# Fitting a nanobody to 6-carboxy-5,6,7,8-tetrahydropterin synthase

The target is 6-carboxy-5,6,7,8-tetrahydropterin synthase: MISCTRKIEFDAAHRVVGHQGKCYKLHGHRYIVEATFVAKELSDIGMVIDFSDIKEKLGGWVGKNWDHNAILNISDKILGDQISSNIEQTIYYMDQNPTAENMAKHLLHVICPQLFKDSGIKCIKIRLYETPNCYAEAEKQ

The starting binder is a nanobody: QVQLVESGGGLVQVGGSLRLSCVVSGSTFALSLVGWYRQAPGKRREMVADIDVQDDADYAGSVKGRFTISRDNAKKTSYLQMNNVKPEDTGVYYCRLYDTLTYWGQGTQVTVSS

Predicted starting complex, target first:
Amino acid sequence: MISCTRKIEFDAAHRVVGHQGKCYKLHGHRYIVEATFVAKELSDIGMVIDFSDIKEKLGGWVGKNWDHNAILNISDKILGDQISSNIEQTIYYMDQNPTAENMAKHLLHVICPQLFKDSGIKCIKIRLYETPNCYAEAEKQ
Amino acid sequence: QVQLVESGGGLVQVGGSLRLSCVVSGSTFALSLVGWYRQAPGKRREMVADIDVQDDADYAGSVKGRFTISRDNAKKTSYLQMNNVKPEDTGVYYCRLYDTLTYWGQGTQVTVSS
Repeated sequence: MISCTRKIEFDAAHRVVGHQGKCYKLHGHRYIVEATFVAKELSDIGMVIDFSDIKEKLGGWVGKNWDHNAILNISDKILGDQISSNIEQTIYYMDQNPTAENMAKHLLHVICPQLFKDSGIKCIKIRLYETPNCYAEAEKQ
Repeated sequence: QVQLVESGGGLVQVGGSLRLSCVVSGSTFALSLVGWYRQAPGKRREMVADIDVQDDADYAGSVKGRFTISRDNAKKTSYLQMNNVKPEDTGVYYCRLYDTLTYWGQGTQVTVSS
């Protein structure tokens, strides 16, 4: 089984509704996504699966939806709508708090399967760093 | 107006089999993660299985090897095949549909008896 890990960086703001500390307030991180994909060999001559699509598709999705954006719980729609109404910005909403854990699960179980449907590769692990030393990880069994 | 309707619950003897169905309307079913959860009386709702749009299935350790989740995008339906059921499988089984929002069905009761 052939595997490849891609690293995608982005800047985003978020907050955690109901948090008892600083994460209750809107704040930003330089996020790093490490996404691990697997593929099957297609022929005896070792046909190479082109992994450049990973950067284009996942990097493109992150660039469009999360990079330089705010990621908010849908319960936070009042805050998000105030931002959208005052500047031309489409907020990314999730139906859970946008913690590193939930963001990683979202990429692994929803976004990557959509982006790579019928592509011959699949994402098996997402590691999402909020700081150089703090990450959450979601992995398929 | 997404709606999820579970069916196929009922009484089953220990070691028996049961197949649950979840029919979805008003959604982008083919683009969503589909899951089955269960809740026993006095316990939290827990994940049983889910299946993504690439047909990758994931299972709780307590049901792995006994339960099989599947999806049929043409029928907008998910199935949970429950084999070799145990008393601890008793509970209300809920279908979940998720992309950025979560939708739940009303649930179907499964009761495992000896």

Residues are numbered sequentially along each chain, without an antibody scheme. The nanobody's first two binding loops, CDR1 and CDR2, meet the target around helical Pro113 and Gln114, near Lys117, Lys122 and Lys140. Its third loop, CDR3, lies against target Ile74, Asp95, His106 and Val110. However plausible they look, all structures and binding effects here are computed rather than measured.

## L31W and V53I

Binder Leu31 hydrogen-bonds through its backbone to target Gln114, while binder Val53 rests against target Pro113 and Gln114. How does enlarging both rate as a change to binding?

Neutral, the prediction suggests, so the starting design remains the parent sequence, the best so far and the basis of the next variant. Ile53 reaches target Lys117, but Trp31 loses the hydrogen bond. The gain and loss may cancel.

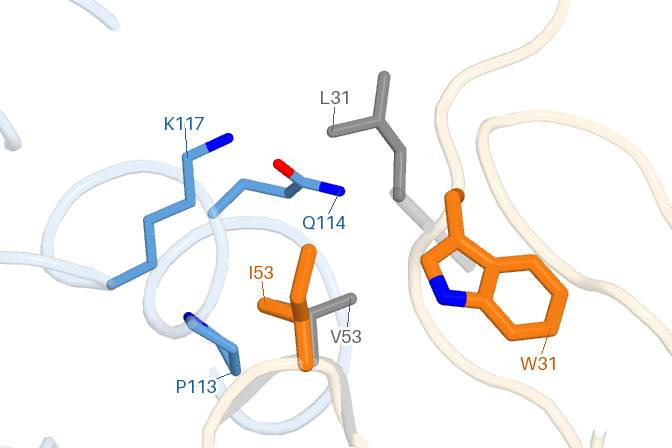
L31W and V53I, with old side chains in gray, new ones in orange, and target Pro113, Gln114 and Lys117 in blue. Each close-up shows one of several predicted models, with close polar atoms joined by dashes; the text follows the consensus of the predictions, so the two can differ.

## L33H and D52G

Binder Leu33 grazes target His109 and Val110. Binder Asp52 sits against target Pro113 and forms a salt bridge, a pairing of opposite charges, with Lys140. Do these mutations help or harm binding?

They are predicted to harm it greatly, and no reliable bound arrangement emerges. Glycine cannot supply the salt bridge, a plausible cause, although His33 may contribute.

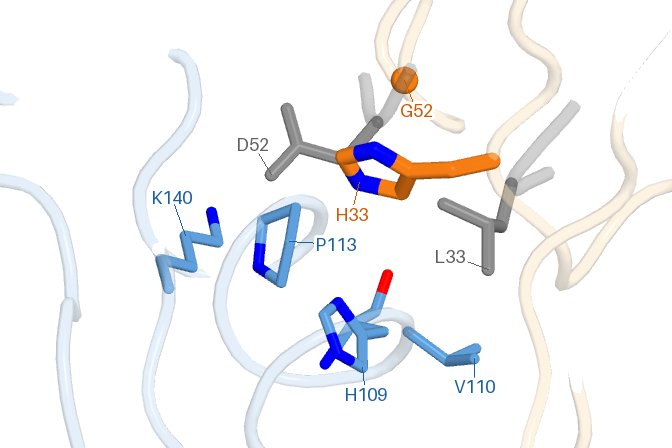
L33H and D52G beside target His109, Val110, Pro113 and Lys140.

## D52A

Here only binder Asp52, the partner of target Pro113 and Lys140, changes. How does alanine affect the thermodynamic favourability of binding?

Predicted favourability drops steeply, and the nanobody's placement becomes uncertain. This single mutation isolates Asp52 as important, probably because its negative carboxylate pairs with the lysine.

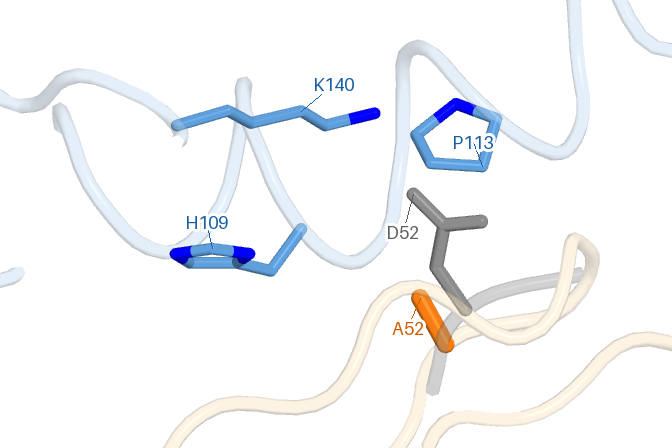
D52A near target His109, Pro113 and Lys140.

## L33E and D52Q

Binder Leu33, at the edge of target His109 and Val110, becomes acidic, while binder Asp52, paired with target Lys140, becomes a neutral amide. Does this variant bind better?

No, it is predicted to bind far worse, with no dependable pose. Glutamine can form hydrogen bonds but lacks a charge, and an acid at position 33 apparently cannot compensate.

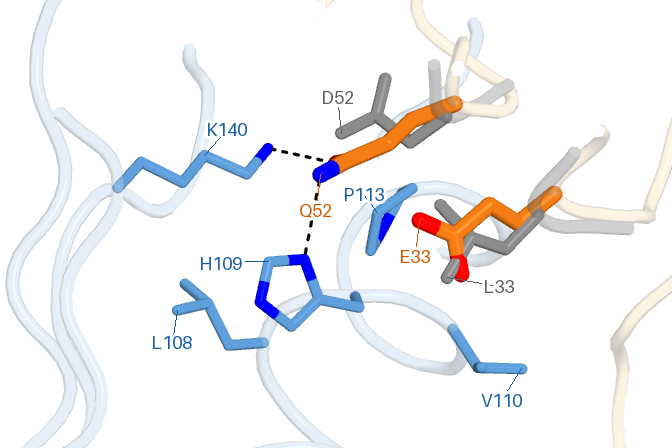
L33E and D52Q with target His109, Val110, Pro113 and Lys140.

## L33G and D56N

Binder Leu33 only brushes the target helix, whereas binder Asp56 forms salt bridges with target Lys122 and Lys140. How would you rate glycine and asparagine in their places?

Very harmful, according to the prediction, which finds no convincing complex. Asparagine keeps aspartate's shape without its charge, suggesting that the salt bridges matter, but glycine could also loosen CDR1.

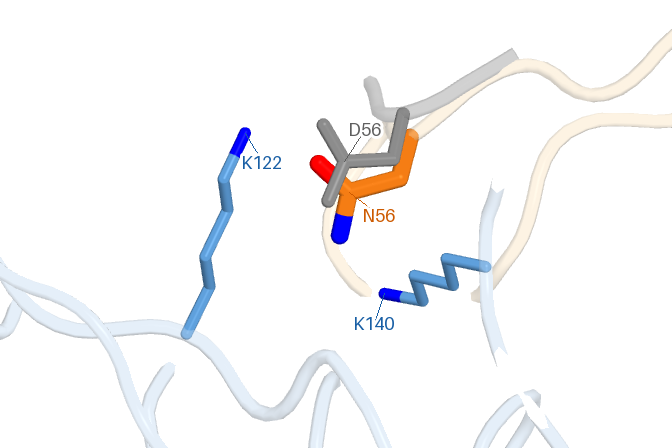
D56N, laid onto the parent sequence's pose, with target Lys122 and Lys140.

## V53A and T100Q

Binder Val53 touches target Pro113 and Gln114, and binder Thr100 shares a backbone-to-backbone hydrogen bond with target Asp95. Does shortening the first and lengthening the second help or harm?

It helps predicted binding, and this variant becomes the parent sequence. Gln100 keeps the backbone bond, lies against target Tyr92 and Tyr93, and hydrogen-bonds to the latter's backbone. Ala53 stays on target Pro113 and bonds through its backbone to Lys117. Binder Leu33 and Gln54 also gain packing against target Val110 and Phe116, respectively. Glutamine's reach, a closer fit around alanine, or both could explain the gain.

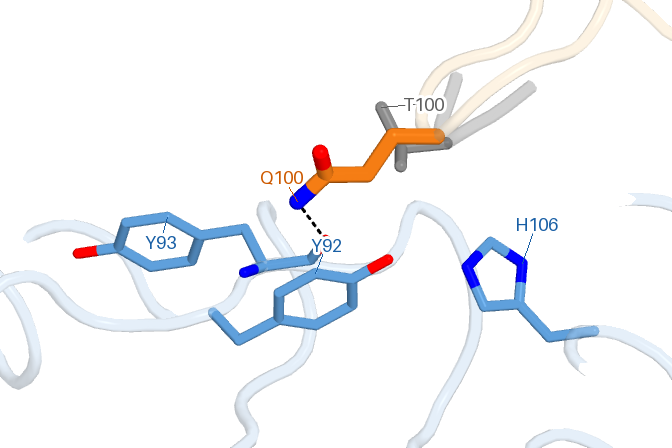
T100Q beside target Tyr92, Tyr93 and His106.

## Q54Y and Q100V

Binder Gln54 nestles among target Pro113, Phe116, Lys117 and Lys122, hydrogen-bonding to the backbones of Phe116 and Ile121. Binder Gln100 bonds similarly to target Tyr93. What happens to the favourability of binding when both are replaced?

It falls sharply in the prediction, leaving no trustworthy pose. Bulky tyrosine and nonpolar valine probably cannot reproduce the amides' bonds, though their separate costs are unknown.

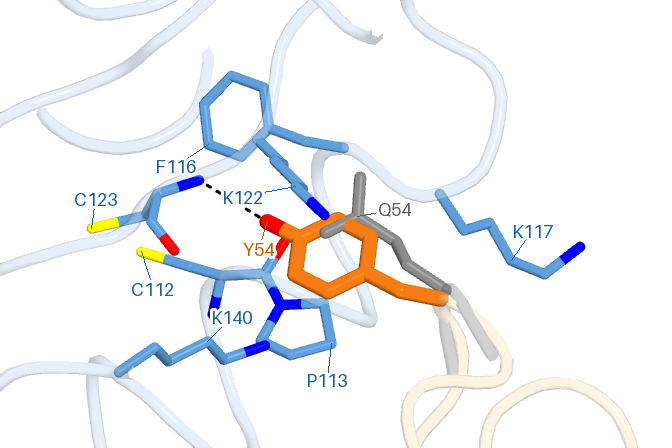
Q54Y among target Pro113, Phe116, Lys117 and Lys122.

## D52H and T102I

Binder Asp52 pairs with target Lys140, and binder Thr102 hydrogen-bonds to target Asp95 through both backbone and side chain. Do histidine and isoleucine improve binding?

No, modelled binding is much worse, and the nanobody cannot be placed with confidence. Given D52A, losing the carboxylate may be explanation enough.

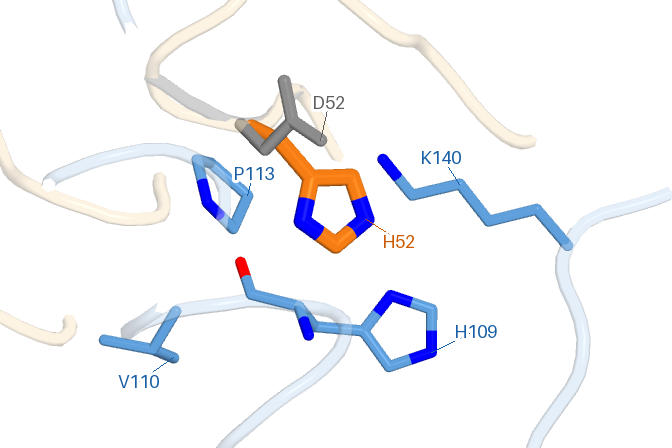
D52H, laid onto the parent sequence's pose, with target His109, Val110, Pro113 and Lys140.

## R96G and Q100K

Binder Arg96 scarcely reaches target Asp95, while binder Gln100 engages target Tyr92, Tyr93 and Asp95. How does this pair of mutations rate?

Strongly harmful to predicted binding. Lys100 retains target Tyr92 and the backbone bond to Asp95 but loses Tyr93, and Gly96 makes no lasting contact. Binder Leu31 gains packing against target Lys117. The missing amide may be responsible, or glycine may leave CDR3 too flexible.

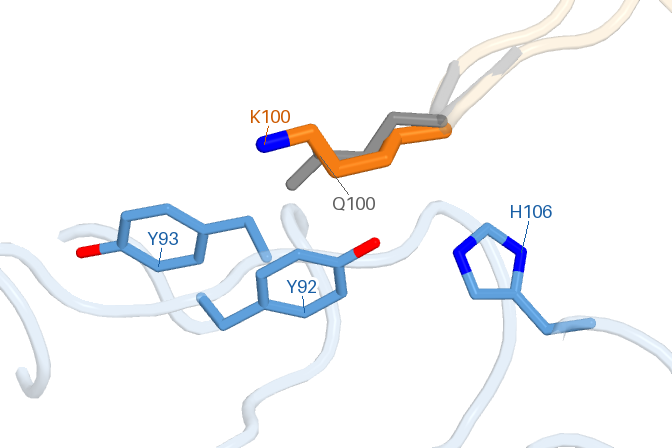
Q100K near target Tyr92, Tyr93 and His106.

## D56E and Y98L

Binder Asp56 bridges target Lys122 and Lys140. Binder Tyr98 lies against target Asp95, His106 and Val110, hydrogen-bonding to the histidine. Do a longer acid and a leucine help or harm?

Neither, really: predicted binding is similar, and the parent sequence stays. Glu56 keeps only target Lys122, and Leu98 only target Val110. New contacts may offset these losses, as binder Arg96 forms a salt bridge with target Asp95 and binder Leu101 meets target Tyr93 and Met94.

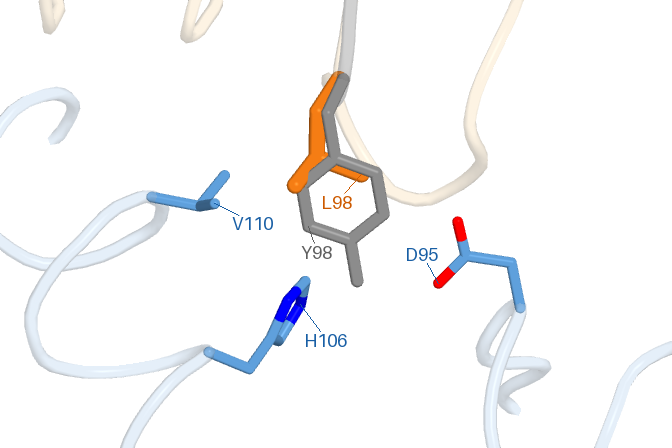
Y98L with target Asp95, His106 and Val110.

## Y98Q

Binder Tyr98, against target Asp95, His106 and Val110, now changes alone. How does glutamine affect the favourability of binding?

Computed favourability goes up, and Y98Q joins the parent sequence. Gln98 keeps only target Val110, and binder Gln100 loses its packing against target Tyr93. However, binder Leu101 gains target Tyr93 and Met94, and binder Asp56 settles against target Lys122. Removing the ring may let neighbouring residues fit better. Leucine removes it too, so either D56E masks a benefit in that variant or glutamine's polarity suits this spot.

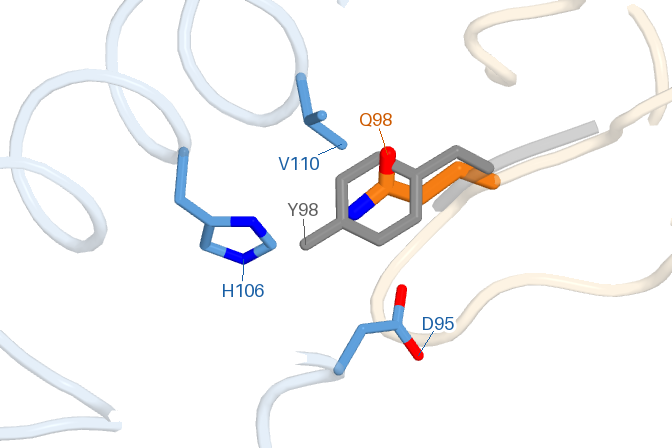
Y98Q with target Asp95, His106 and Val110.

## L31R and Q54M

Binder Leu31 bonds through its backbone to target Gln114, and binder Gln54 bonds to the backbones of target Phe116 and Ile121. Do arginine and methionine make binding stronger?

No, it is predicted to weaken. Arg31 adds a hydrogen bond to the backbone of target Gln114. Met54 preserves glutamine's packing and reaches target Lys40 but loses the hydrogen bonds, while binder Asp56 loses packing against target Lys122. Filling the space at position 54 seems insufficient, although arginine may also be unwelcome near the target's lysines.

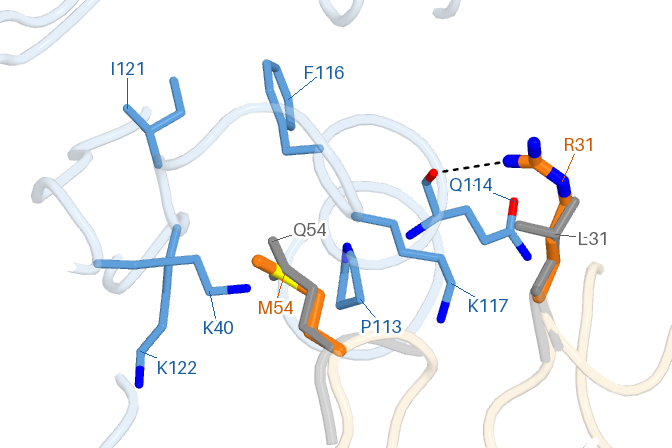
L31R and Q54M among target Lys40, Gln114, Phe116, Lys117 and Ile121.

## L33F and L101N

Binder Leu33 rests on target Val110, and binder Leu101 fits against target Ile74, Tyr93, Met94 and Asp95. How would you rate exchanging these leucines for phenylalanine and asparagine?

Very harmful, by prediction. Phe33 adds contact with target His109, but Asn101 has no stable hold on the target. A small polar amide probably suits that largely hydrophobic patch poorly, though crowding by Phe33 remains possible.

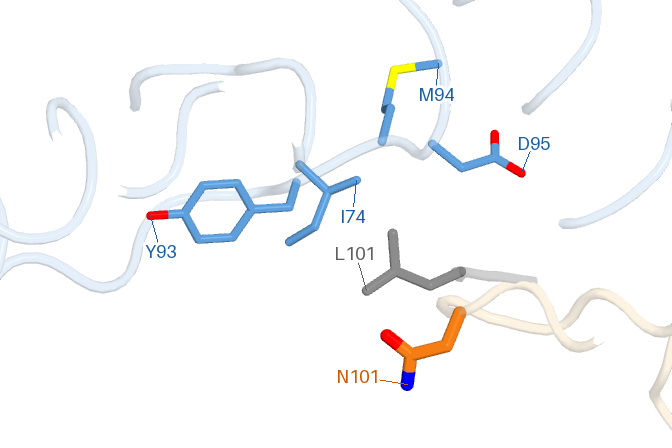
L101N beside target Ile74, Tyr93, Met94 and Asp95.

## A53V and Q54D

Binder Ala53 touches target Pro113 and bonds to Lys117, while binder Gln54 holds the target's backbone at Phe116 and Ile121. Does restoring valine and adding an acid help or harm?

It harms modelled binding severely. Val53 loses the hydrogen bond, Asp54 merely skims target Lys40 and Lys122, and binder Asp52 and Asp56 both lose packing. Despite the nearby positive charges, aspartate probably lacks the reach and hydrogen-bond donor that position 54 needs; valine may add to the cost.

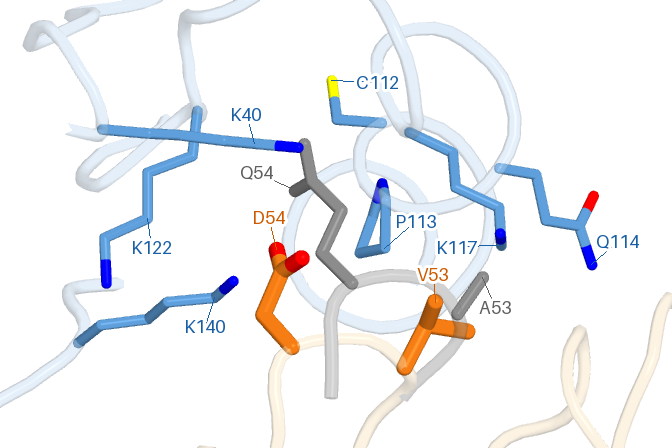
A53V and Q54D near target Lys40, Pro113, Lys117 and Lys122.

## D99L

In the parent sequence, binder Asp99 makes only glancing contact with target His106, Val110, Ile111 and Gln114. How does leucine change the favourability of binding?

It is essentially unaffected in the prediction, so the mutation is left behind. Leu99 hydrogen-bonds to target Gln114 through its backbone, suggesting that the side chain matters little.

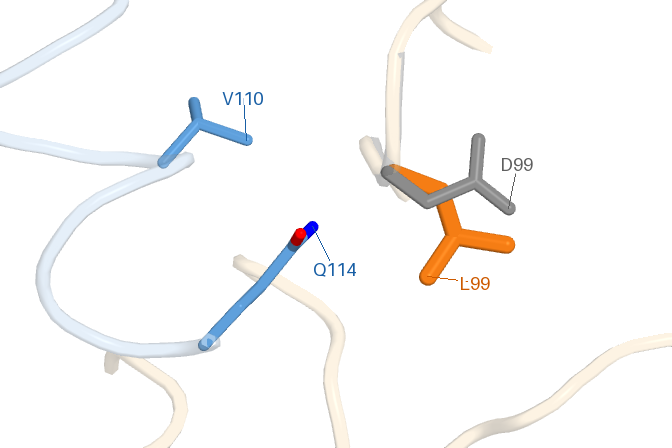
D99L beside target Val110 and Gln114.

## L33S and L101F

Binder Leu33 contacts target Val110, and binder Leu101 covers the patch around target Ile74 and Met94. Does the nanobody bind better with serine and phenylalanine?

No, it is expected to bind worse. Ser33 trades its packing for a hydrogen bond to the backbone of target His109, while Phe101 keeps all of leucine's partners. The lost hydrophobic contact may outweigh the new bond, or the ring may fit less comfortably.

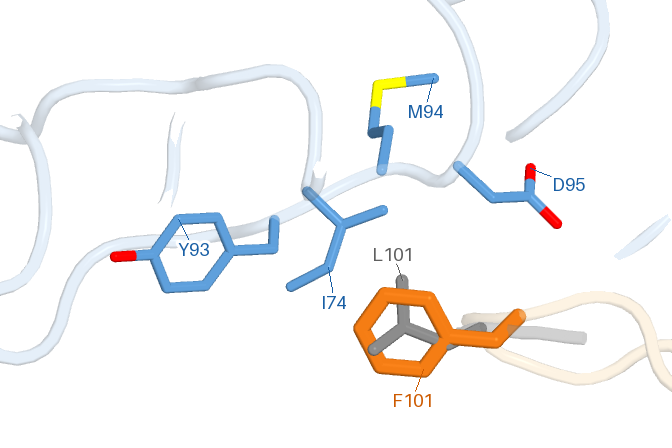
L101F with target Ile74, Tyr93, Met94 and Asp95.

## D58E and T102A

Binder Asp58 has no persistent target contact, while binder Thr102 bonds to target Asp95 through its backbone and hydroxyl. How do a longer acid and an alanine rate?

Beneficial, the prediction says, and both enter the parent sequence. Glu58 lies against target Gln141 and hydrogen-bonds to its backbone, and Ala102 keeps the backbone bond to target Asp95. Binder Arg96 gains a salt bridge to that aspartate, and binder Leu31 meets target Lys117. Glutamate's extra reach may help, and removing the hydroxyl may free the aspartate for arginine, but neither mutation is tested alone.

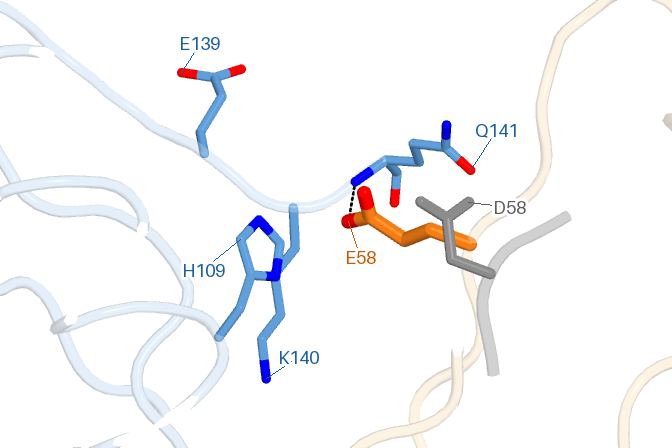
D58E near target His109, Glu139, Lys140 and Gln141.

## A30S

Binder Ala30 lightly brushes target Lys117. Does adding a hydroxyl help or harm?

Neither, as predicted binding hardly moves, and the parent sequence is retained. Ser30 makes the same faint contact, probably too peripheral to matter.

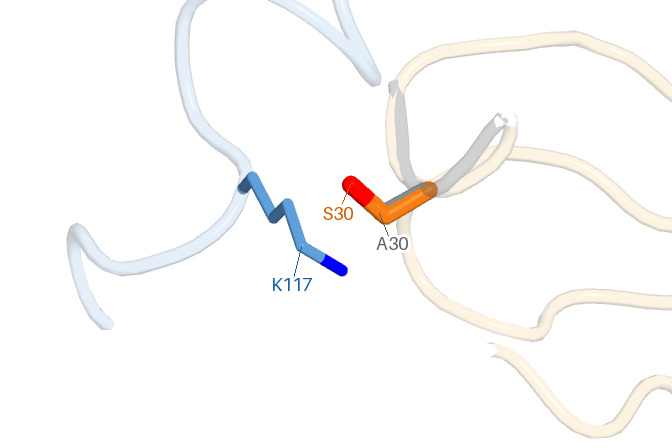
A30S beside target Lys117.

## V53A, D58E, Y98Q, T100Q and T102A together

The best design carries these mutations and is predicted to bind far better than the start, in a confidently modelled complex: QVQLVESGGGLVQVGGSLRLSCVVSGSTFALSLVGWYRQAPGKRREMVADIDAQDDAEYAGSVKGRFTISRDNAKKTSYLQMNNVKPEDTGVYYCRLQDQLAYWGQGTQVTVSS

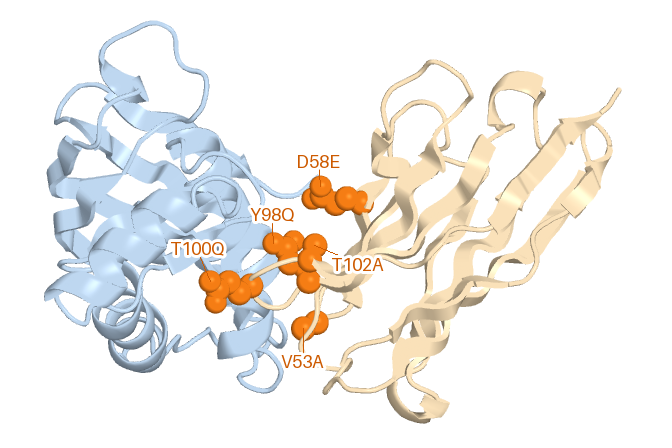
The final complex, with the target in pale blue, the binder in pale orange and side chains that differ from the start as orange spheres.

## What this target wants from a binder

In CDR2, the predictions favour acids at binder positions 52 and 56, facing target Lys140 and Lys122, with the clearest evidence for Asp52. Between them, they favour glutamine at 54 to hydrogen-bond with the target's backbone. Small Ala53 and longer Glu58 belong to the preferred design, though each arrives with another mutation.

In CDR3, the predictions favour glutamine over tyrosine at 98, glutamine at 100 to reach the backbone of target Tyr93, and leucine at 101 for the hydrophobic patch. Binder Arg96 and the backbone of Ala102 hold target Asp95, while binder Leu33 in CDR1 covers target Val110.

The changes to avoid, judging mostly from paired mutations, are removing the charge at binder position 52 or 56, replacing the amide at 54 or 100, and making 33 or 101 polar. Positions 30 and 99 appear more tolerant, though the mutations tried there bring no predicted gain.